User: How can a nanobody grip a patch where acidic side chains sit beside prolines, aromatic rings and exposed strand backbone? The patch belongs to a DUF1080 domain-containing protein from unclassified Acidobacteriota.

Target: MFRVLVVAASVLAASNALAQFGHPLKGSWSGDWGPNTNQRTRVLLQMQWDGKAITGAINPGPNARPLTKASVDPETWQVHLEARDIVIDGKLENLGSAHRVLSGTWTEPGRKGDFRLTRN

Starting nanobody: QVQLVESGGALVQPGGSLRLSCAASGFTVSTYTMRWYRQAPGKEREWVAGILAYSDTTSYEDSVKGRFTISRDDARNTVYLQMNSLKPEDTAVYYCAKIEFGNPFGVYKYWGQGTQVTVSS

In silico complex, binder last:
Amino acid sequence: MFRVLVVAASVLAASNALAQFGHPLKGSWSGDWGPNTNQRTRVLLQMQWDGKAITGAINPGPNARPLTKASVDPETWQVHLEARDIVIDGKLENLGSAHRVLSGTWTEPGRKGDFRLTRN
Amino acid sequence: QVQLVESGGALVQPGGSLRLSCAASGFTVSTYTMRWYRQAPGKEREWVAGILAYSDTTSYEDSVKGRFTISRDDARNTVYLQMNSLKPEDTAVYYCAKIEFGNPFGVYKYWGQGTQVTVSS
Repeated sequence: MFRVLVVAASVLAASNALAQFGHPLKGSWSGDWGPNTNQRTRVLLQMQWDGKAITGAINPGPNARPLTKASVDPETWQVHLEARDIVIDGKLENLGSAHRVLSGTWTEPGRKGDFRLTRN
Repeated sequence: QVQLVESGGALVQPGGSLRLSCAASGFTVSTYTMRWYRQAPGKEREWVAGILAYSDTTSYEDSVKGRFTISRDDARNTVYLQMNSLKPEDTAVYYCAKIEFGNPFGVYKYWGQGTQVTVSS
């Protein structure tokens, strides 16, 4: 049972959504975030795929927060992003439509809340 | 060179427990989504559990929720699958997989030869 060898890499075709749209996080995302239902601030998240990683920023411009980590699980569509002190955990939905949604929670030291973004 | 070596498979009685290990080399397990798959005789290979890159976010196929736990030991560059309350339907070859998006664009899976788990009544 405990064989010494090793292992082949397998290449599988992307899911239909991935094949048609490229990396699932790529694009401009807009919506809002905040600590509760009544305190919402507009937010923009811009992300690009460079062939190896997702790069981008929250609120591009003079006060941008560059992304430092980004991942998505192509089986569950769970998402993890980090930008400076903020940690974002979310999920992608509506993957096969122009209304693709990224929603979940954000956390920074001493504060947390939720967000909902739609890809433009 | 990416290499994944699964171990810990054995014959166990129903209700028993096993811990599978997936020792990785050629890459850092914490920076990629890692998953366990299994393949029963005559069936397609199916997803069992996953742990998301950079985070402690885990996920499980419905039939194993509450019984199986995926974890990662960064110091040993190893992923584990703790399997409790084993049932005969859990009998399969178990594969660990590294998941990445690549170039040309697509989802790439890299896995080992697997380790056999047999749950006999």

Expert: It has to match both charge and shape. Numbering sequentially along each chain, binder Arg35 in CDR1 pairs with target Asp73, and Leu52 in CDR2 lies across target strand residues 71–73 and 78–80. In CDR3, Phe101 and Phe105 meet target Leu18, His23 and Trp49. Every structure and binding verdict here comes from prediction, not measurement.

User: In brief, what does L52D/G102Y do to binding?

Expert: A large predicted decline, with no reliable pose. Aspartate puts a charge where leucine covers the strands, near target Asp73, while tyrosine adds bulk where glycine grazes target Trp49 and Gly51. Either could be responsible.

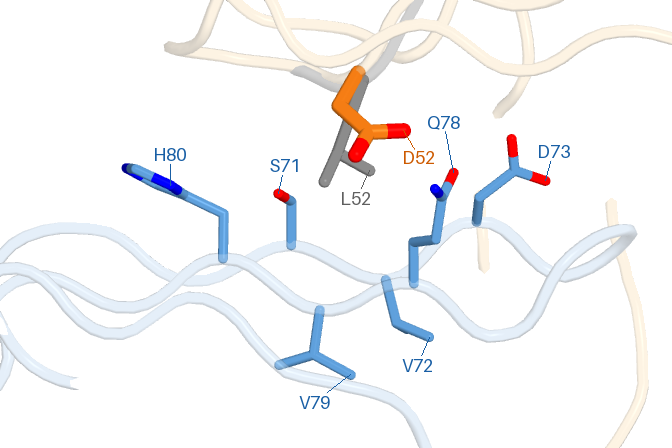
L52D laid onto the parent's pose by target Ser71–Asp73 and Gln78–His80, with the old side chain gray, the new orange and target residues blue. These views use one predicted model apiece and draw its polar contacts as dashes; the text goes by what most predictions agree on, which may be fewer bonds.

User: Does T33V/N103P bind more tightly than the parent?

Expert: No, predicted binding is far weaker, and no dependable complex emerges. Valine removes the hydroxyl of binder Thr33, which rests against target Asp73. Proline may constrain CDR3 near target Gly51, but the effects cannot be separated.

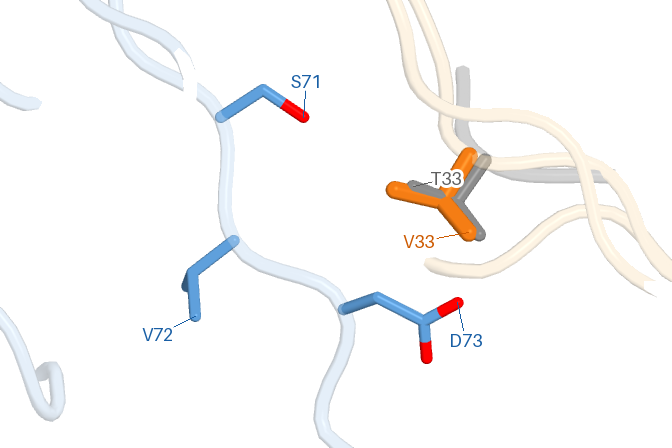
T33V beside target Ser71, Val72 and Asp73.

User: Would R35Y/L52A help or hurt?

Expert: It is predicted to hurt badly, leaving the pose uncertain. Tyrosine cannot replace arginine's salt bridge to target Asp73, and alanine offers the strands much less surface than leucine. Both losses may matter.

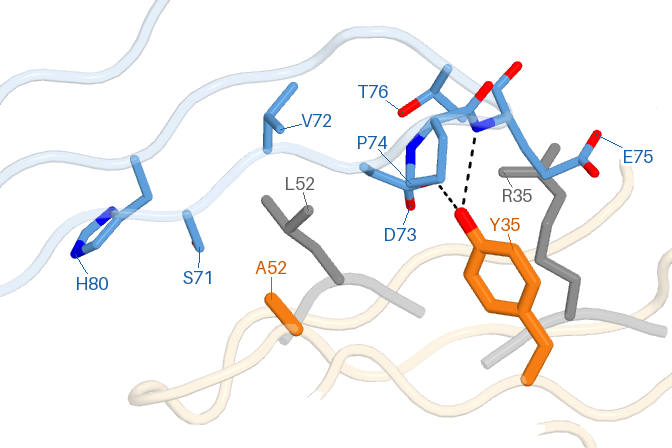
R35Y/L52A beside target Ser71–Thr76 and His80.

User: What is the consequence of F105Y/Y110Q?

Expert: A predicted decline. Binder Phe105 contacts target Leu18, Gly22, His23 and Trp49, whereas tyrosine settles against Ala19, perhaps because its hydroxyl suits that patch poorly. Binder position 110 goes from no lasting contact to brushing target Val7, and a new hydrogen bond from binder Trp111 to target Ser10 does not compensate.

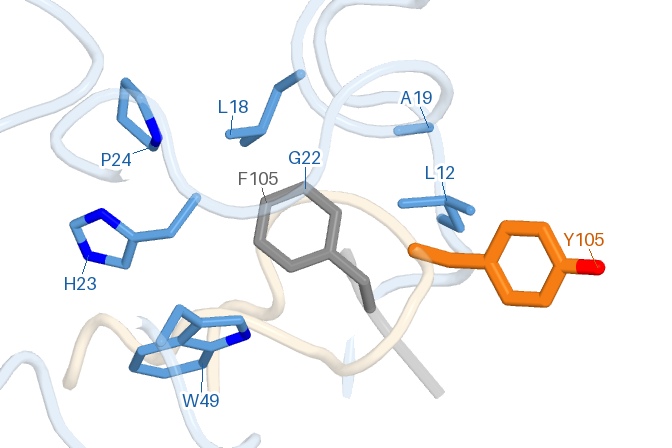
F105Y among target Leu18, Ala19, Gly22, His23 and Trp49.

User: Is F101W/N103T a tighter binder than the parent?

Expert: Yes, it is predicted to bind more tightly, and it becomes the parent. Trp101 keeps phenylalanine's contacts with target Leu18, His23, Pro24, Trp49, Val72 and Pro74, reaches Trp77, and hydrogen-bonds to the Val72 backbone. Binder Thr103 hydrogen-bonds to the backbone of target Gly51, which asparagine only skims. This variant alone cannot apportion the credit.

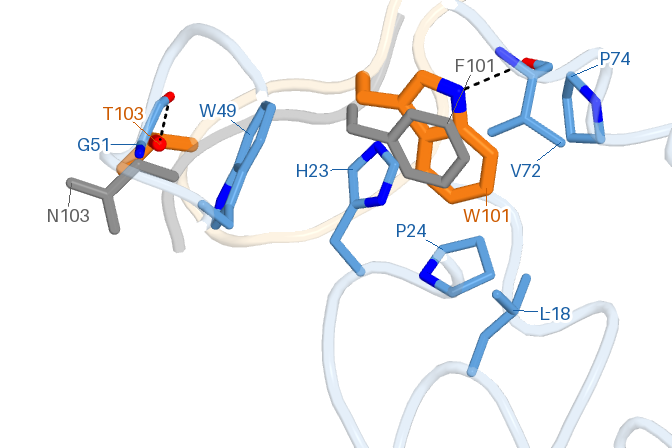
F101W/N103T with target His23, Trp49, Gly51, Val72 and Pro74.

User: Does R35Q/S59R help or hurt the interaction?

Expert: It hurts greatly in the prediction. Binder Arg35, now paired with both target Asp73 and Glu75, gives way to a neutral amide that hydrogen-bonds to Asp73. Binder Arg59 gains a hydrogen bond to target Gln78, but the pose shifts and binder Thr103 loses its own. The missing charge at 35 is a plausible cause.

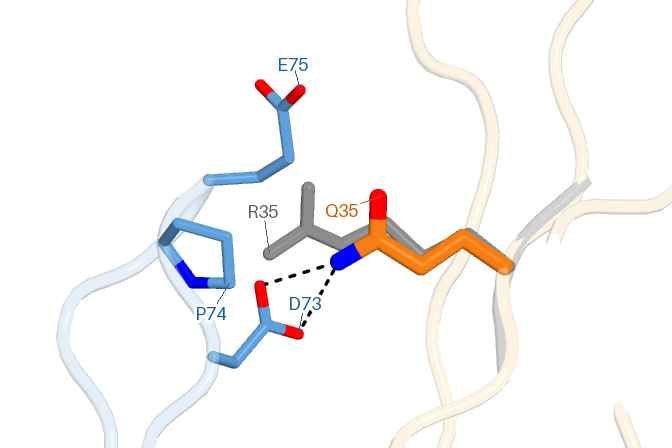
R35Q by target Asp73, Pro74 and Glu75, with the parent laid onto the new pose.

User: How would you sum up Y54W/F105Q?

Expert: A steep predicted decline. Binder Tyr54 touches target Lys69, Ala70, Ser71 and His80, but tryptophan keeps only Lys69. Gln105 holds none of phenylalanine's contacts, and the pose moves. Packing suffers in two loops, so neither mutation takes sole blame.

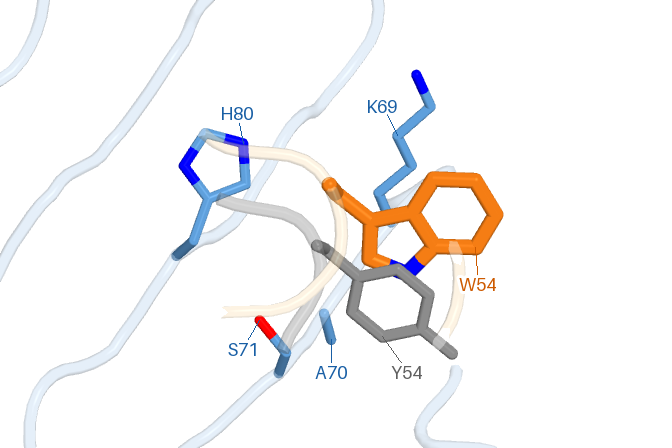
Y54W beside target Lys69, Ala70, Ser71 and His80.

User: Does S55Y/Y108H tighten binding?

Expert: No, modelled binding is weaker. Binder Ser55 sits against target His80, while tyrosine meets target Thr107 and Lys112 in a different pose, suggesting that the ring does not fit the original one. Binder His108 also loses tyrosine's faint contact with target Ser10.

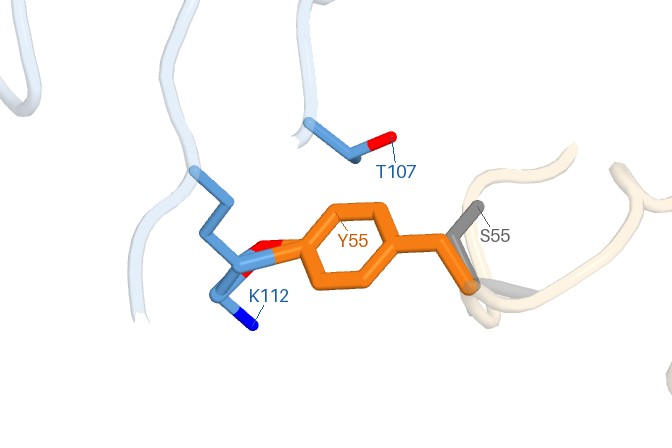
S55Y by target Thr107 and Lys112, with the parent laid onto the new pose.

User: Would V107Y help or hurt?

Expert: Hurt, and severely, by prediction. Both side chains touch target Pro74, but with tyrosine the binder shifts, separating its Thr57, Trp101 and Thr103 from target Gln78, Leu18 and Gly51, respectively. The ring is probably too large for this spot.

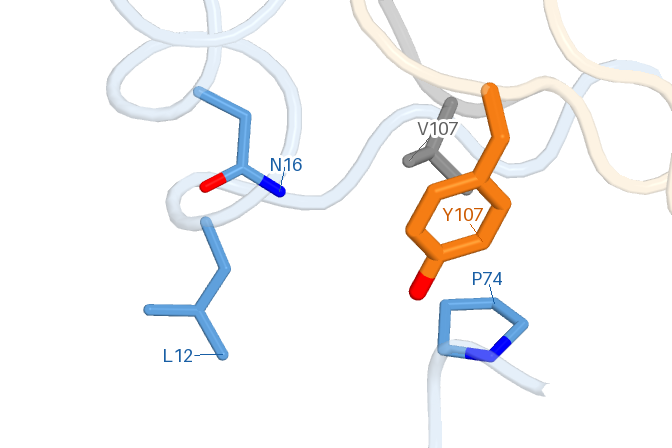
V107Y with target Leu12, Asn16 and Pro74.

User: What is the short verdict on L52F?

Expert: A large computed decline. Phenylalanine keeps leucine's partners, and binder Tyr37 and Lys109 even engage target Glu75. However, the backbone hydrogen bonds from binder Ala53 to target Ser71 and from binder Tyr54 to target His80 disappear. The ring may prop CDR2 away from the strands.

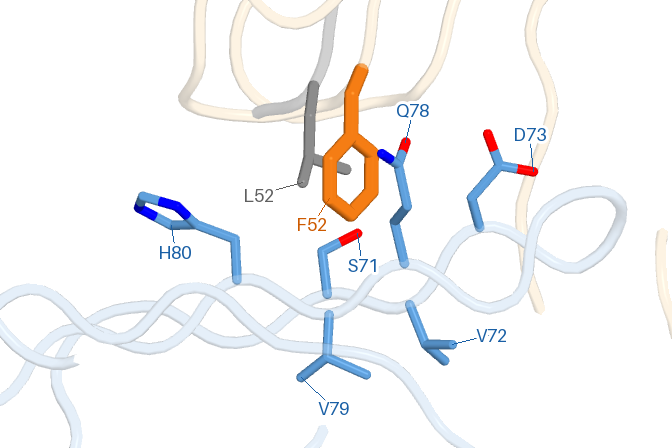
L52F against target Ser71–Asp73 and Gln78–His80.

User: Does L52I/Y110I hold the target more tightly?

Expert: No, it is expected to bind far more weakly, with no trustworthy pose. Isoleucine branches nearer the backbone than leucine and may fit the strands poorly. The second mutation removes a ring that, in this parent, lies on target Val7 and Ala9, so the cause is unresolved.

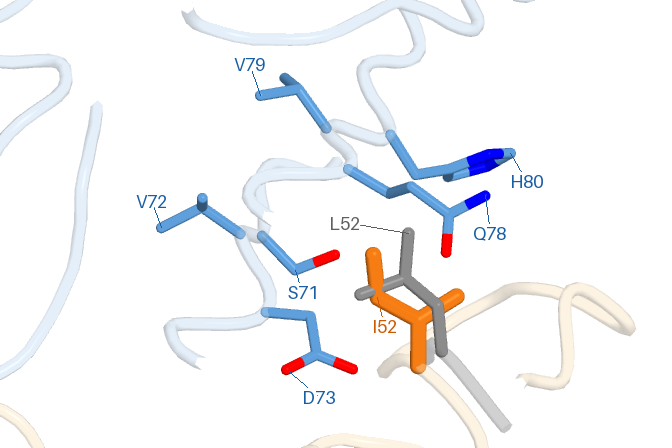
L52I against target Ser71–Asp73 and Gln78–His80.

User: Is G102F a help or a hindrance?

Expert: A major predicted hindrance, with no convincing placement of the binder. Glycine only brushes target Trp49 and Gly51, so contacts explain little. There may be no room for a ring, or CDR3 may need glycine's backbone freedom.

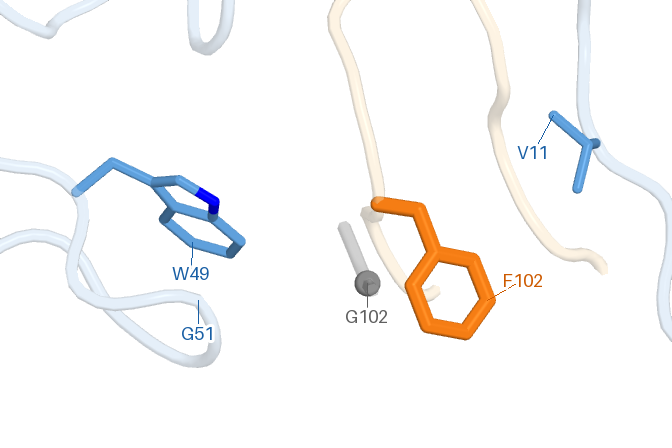
G102F laid onto the parent's pose by target Val11, Trp49 and Gly51.

User: What effect does the reversion W101F have?

Expert: Essentially none is predicted, and the parent keeps Trp101. Phenylalanine gives up target Trp77 and the hydrogen bond to Val72 but retains the other packing. Since this variant differs from the start only by N103T, threonine probably supplies much of the earlier gain.

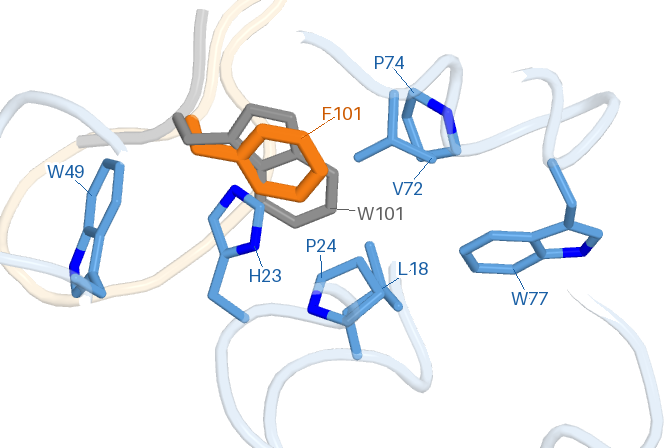
W101F among target His23, Trp49, Val72, Pro74 and Trp77.

User: Does R35K bind more tightly than the parent?

Expert: Yes, predicted binding is tighter, and the mutation is carried forward. Lysine preserves the salt bridges to target Asp73 and Glu75, while Glu75 gains a hydrogen bond from binder Tyr37 and a salt bridge from binder Lys109. Lysine's smaller charged tip may let these neighbours close in.

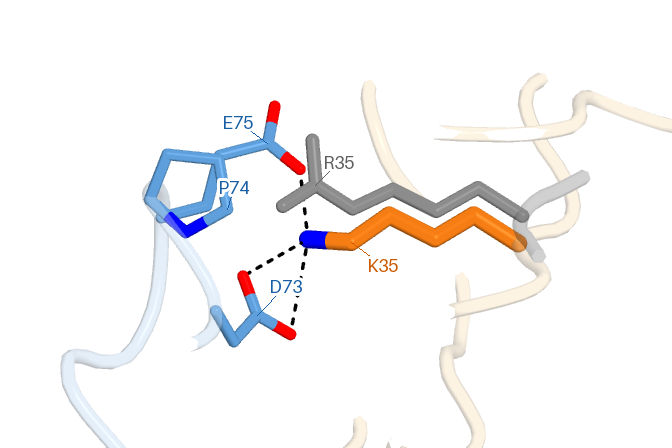
R35K beside target Asp73, Pro74 and Glu75.

User: Would L52V help or hurt?

Expert: It is predicted to hurt. Leucine spans target Val72, Asp73, Gln78, Val79 and His80, whereas valine keeps only Gln78 and the pose shifts. It seems too short to bridge the strands.

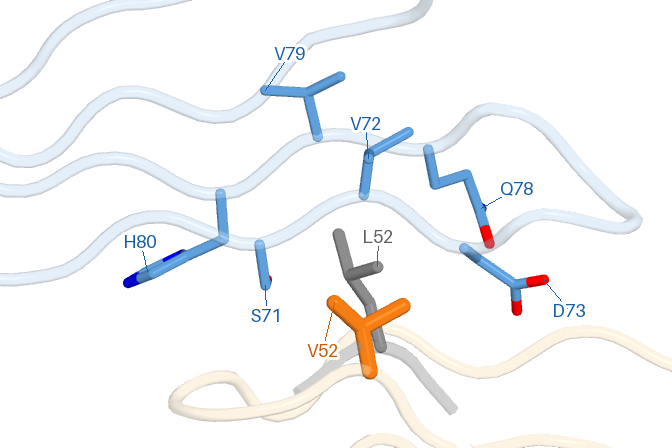
L52V against target Ser71–Asp73 and Gln78–His80.

User: Which design is best overall?

Expert: R35K/F101W/N103T, which has a confidently modelled interface and is predicted to bind far better than the start.

Its sequence: QVQLVESGGALVQPGGSLRLSCAASGFTVSTYTMKWYRQAPGKEREWVAGILAYSDTTSYEDSVKGRFTISRDDARNTVYLQMNSLKPEDTAVYYCAKIEWGTPFGVYKYWGQGTQVTVSS

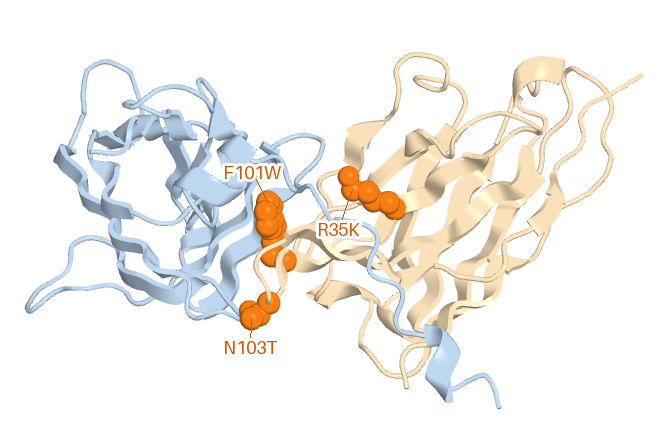
The final complex, with the target pale blue, the binder pale orange and the mutated side chains as orange spheres.

User: What does this target want from a binder?

Expert: The predictions favor a positive charge at binder position 35, lysine over arginine, facing target Asp73 and Glu75 with support from binder Tyr37 and Lys109. On the strands they favor Leu52, with the backbone hydrogen bonds of its neighbours Ala53 and Tyr54 intact. In CDR3 they favor tryptophan or phenylalanine at 101 and threonine at 103, reaching the backbone of target Gly51.

They argue against rings at binder positions 52, 102 and 107, and against shortening Leu52 to valine. Keeping binder Tyr54, Ser55 and Phe105 also looks prudent, although that evidence comes only from paired mutations.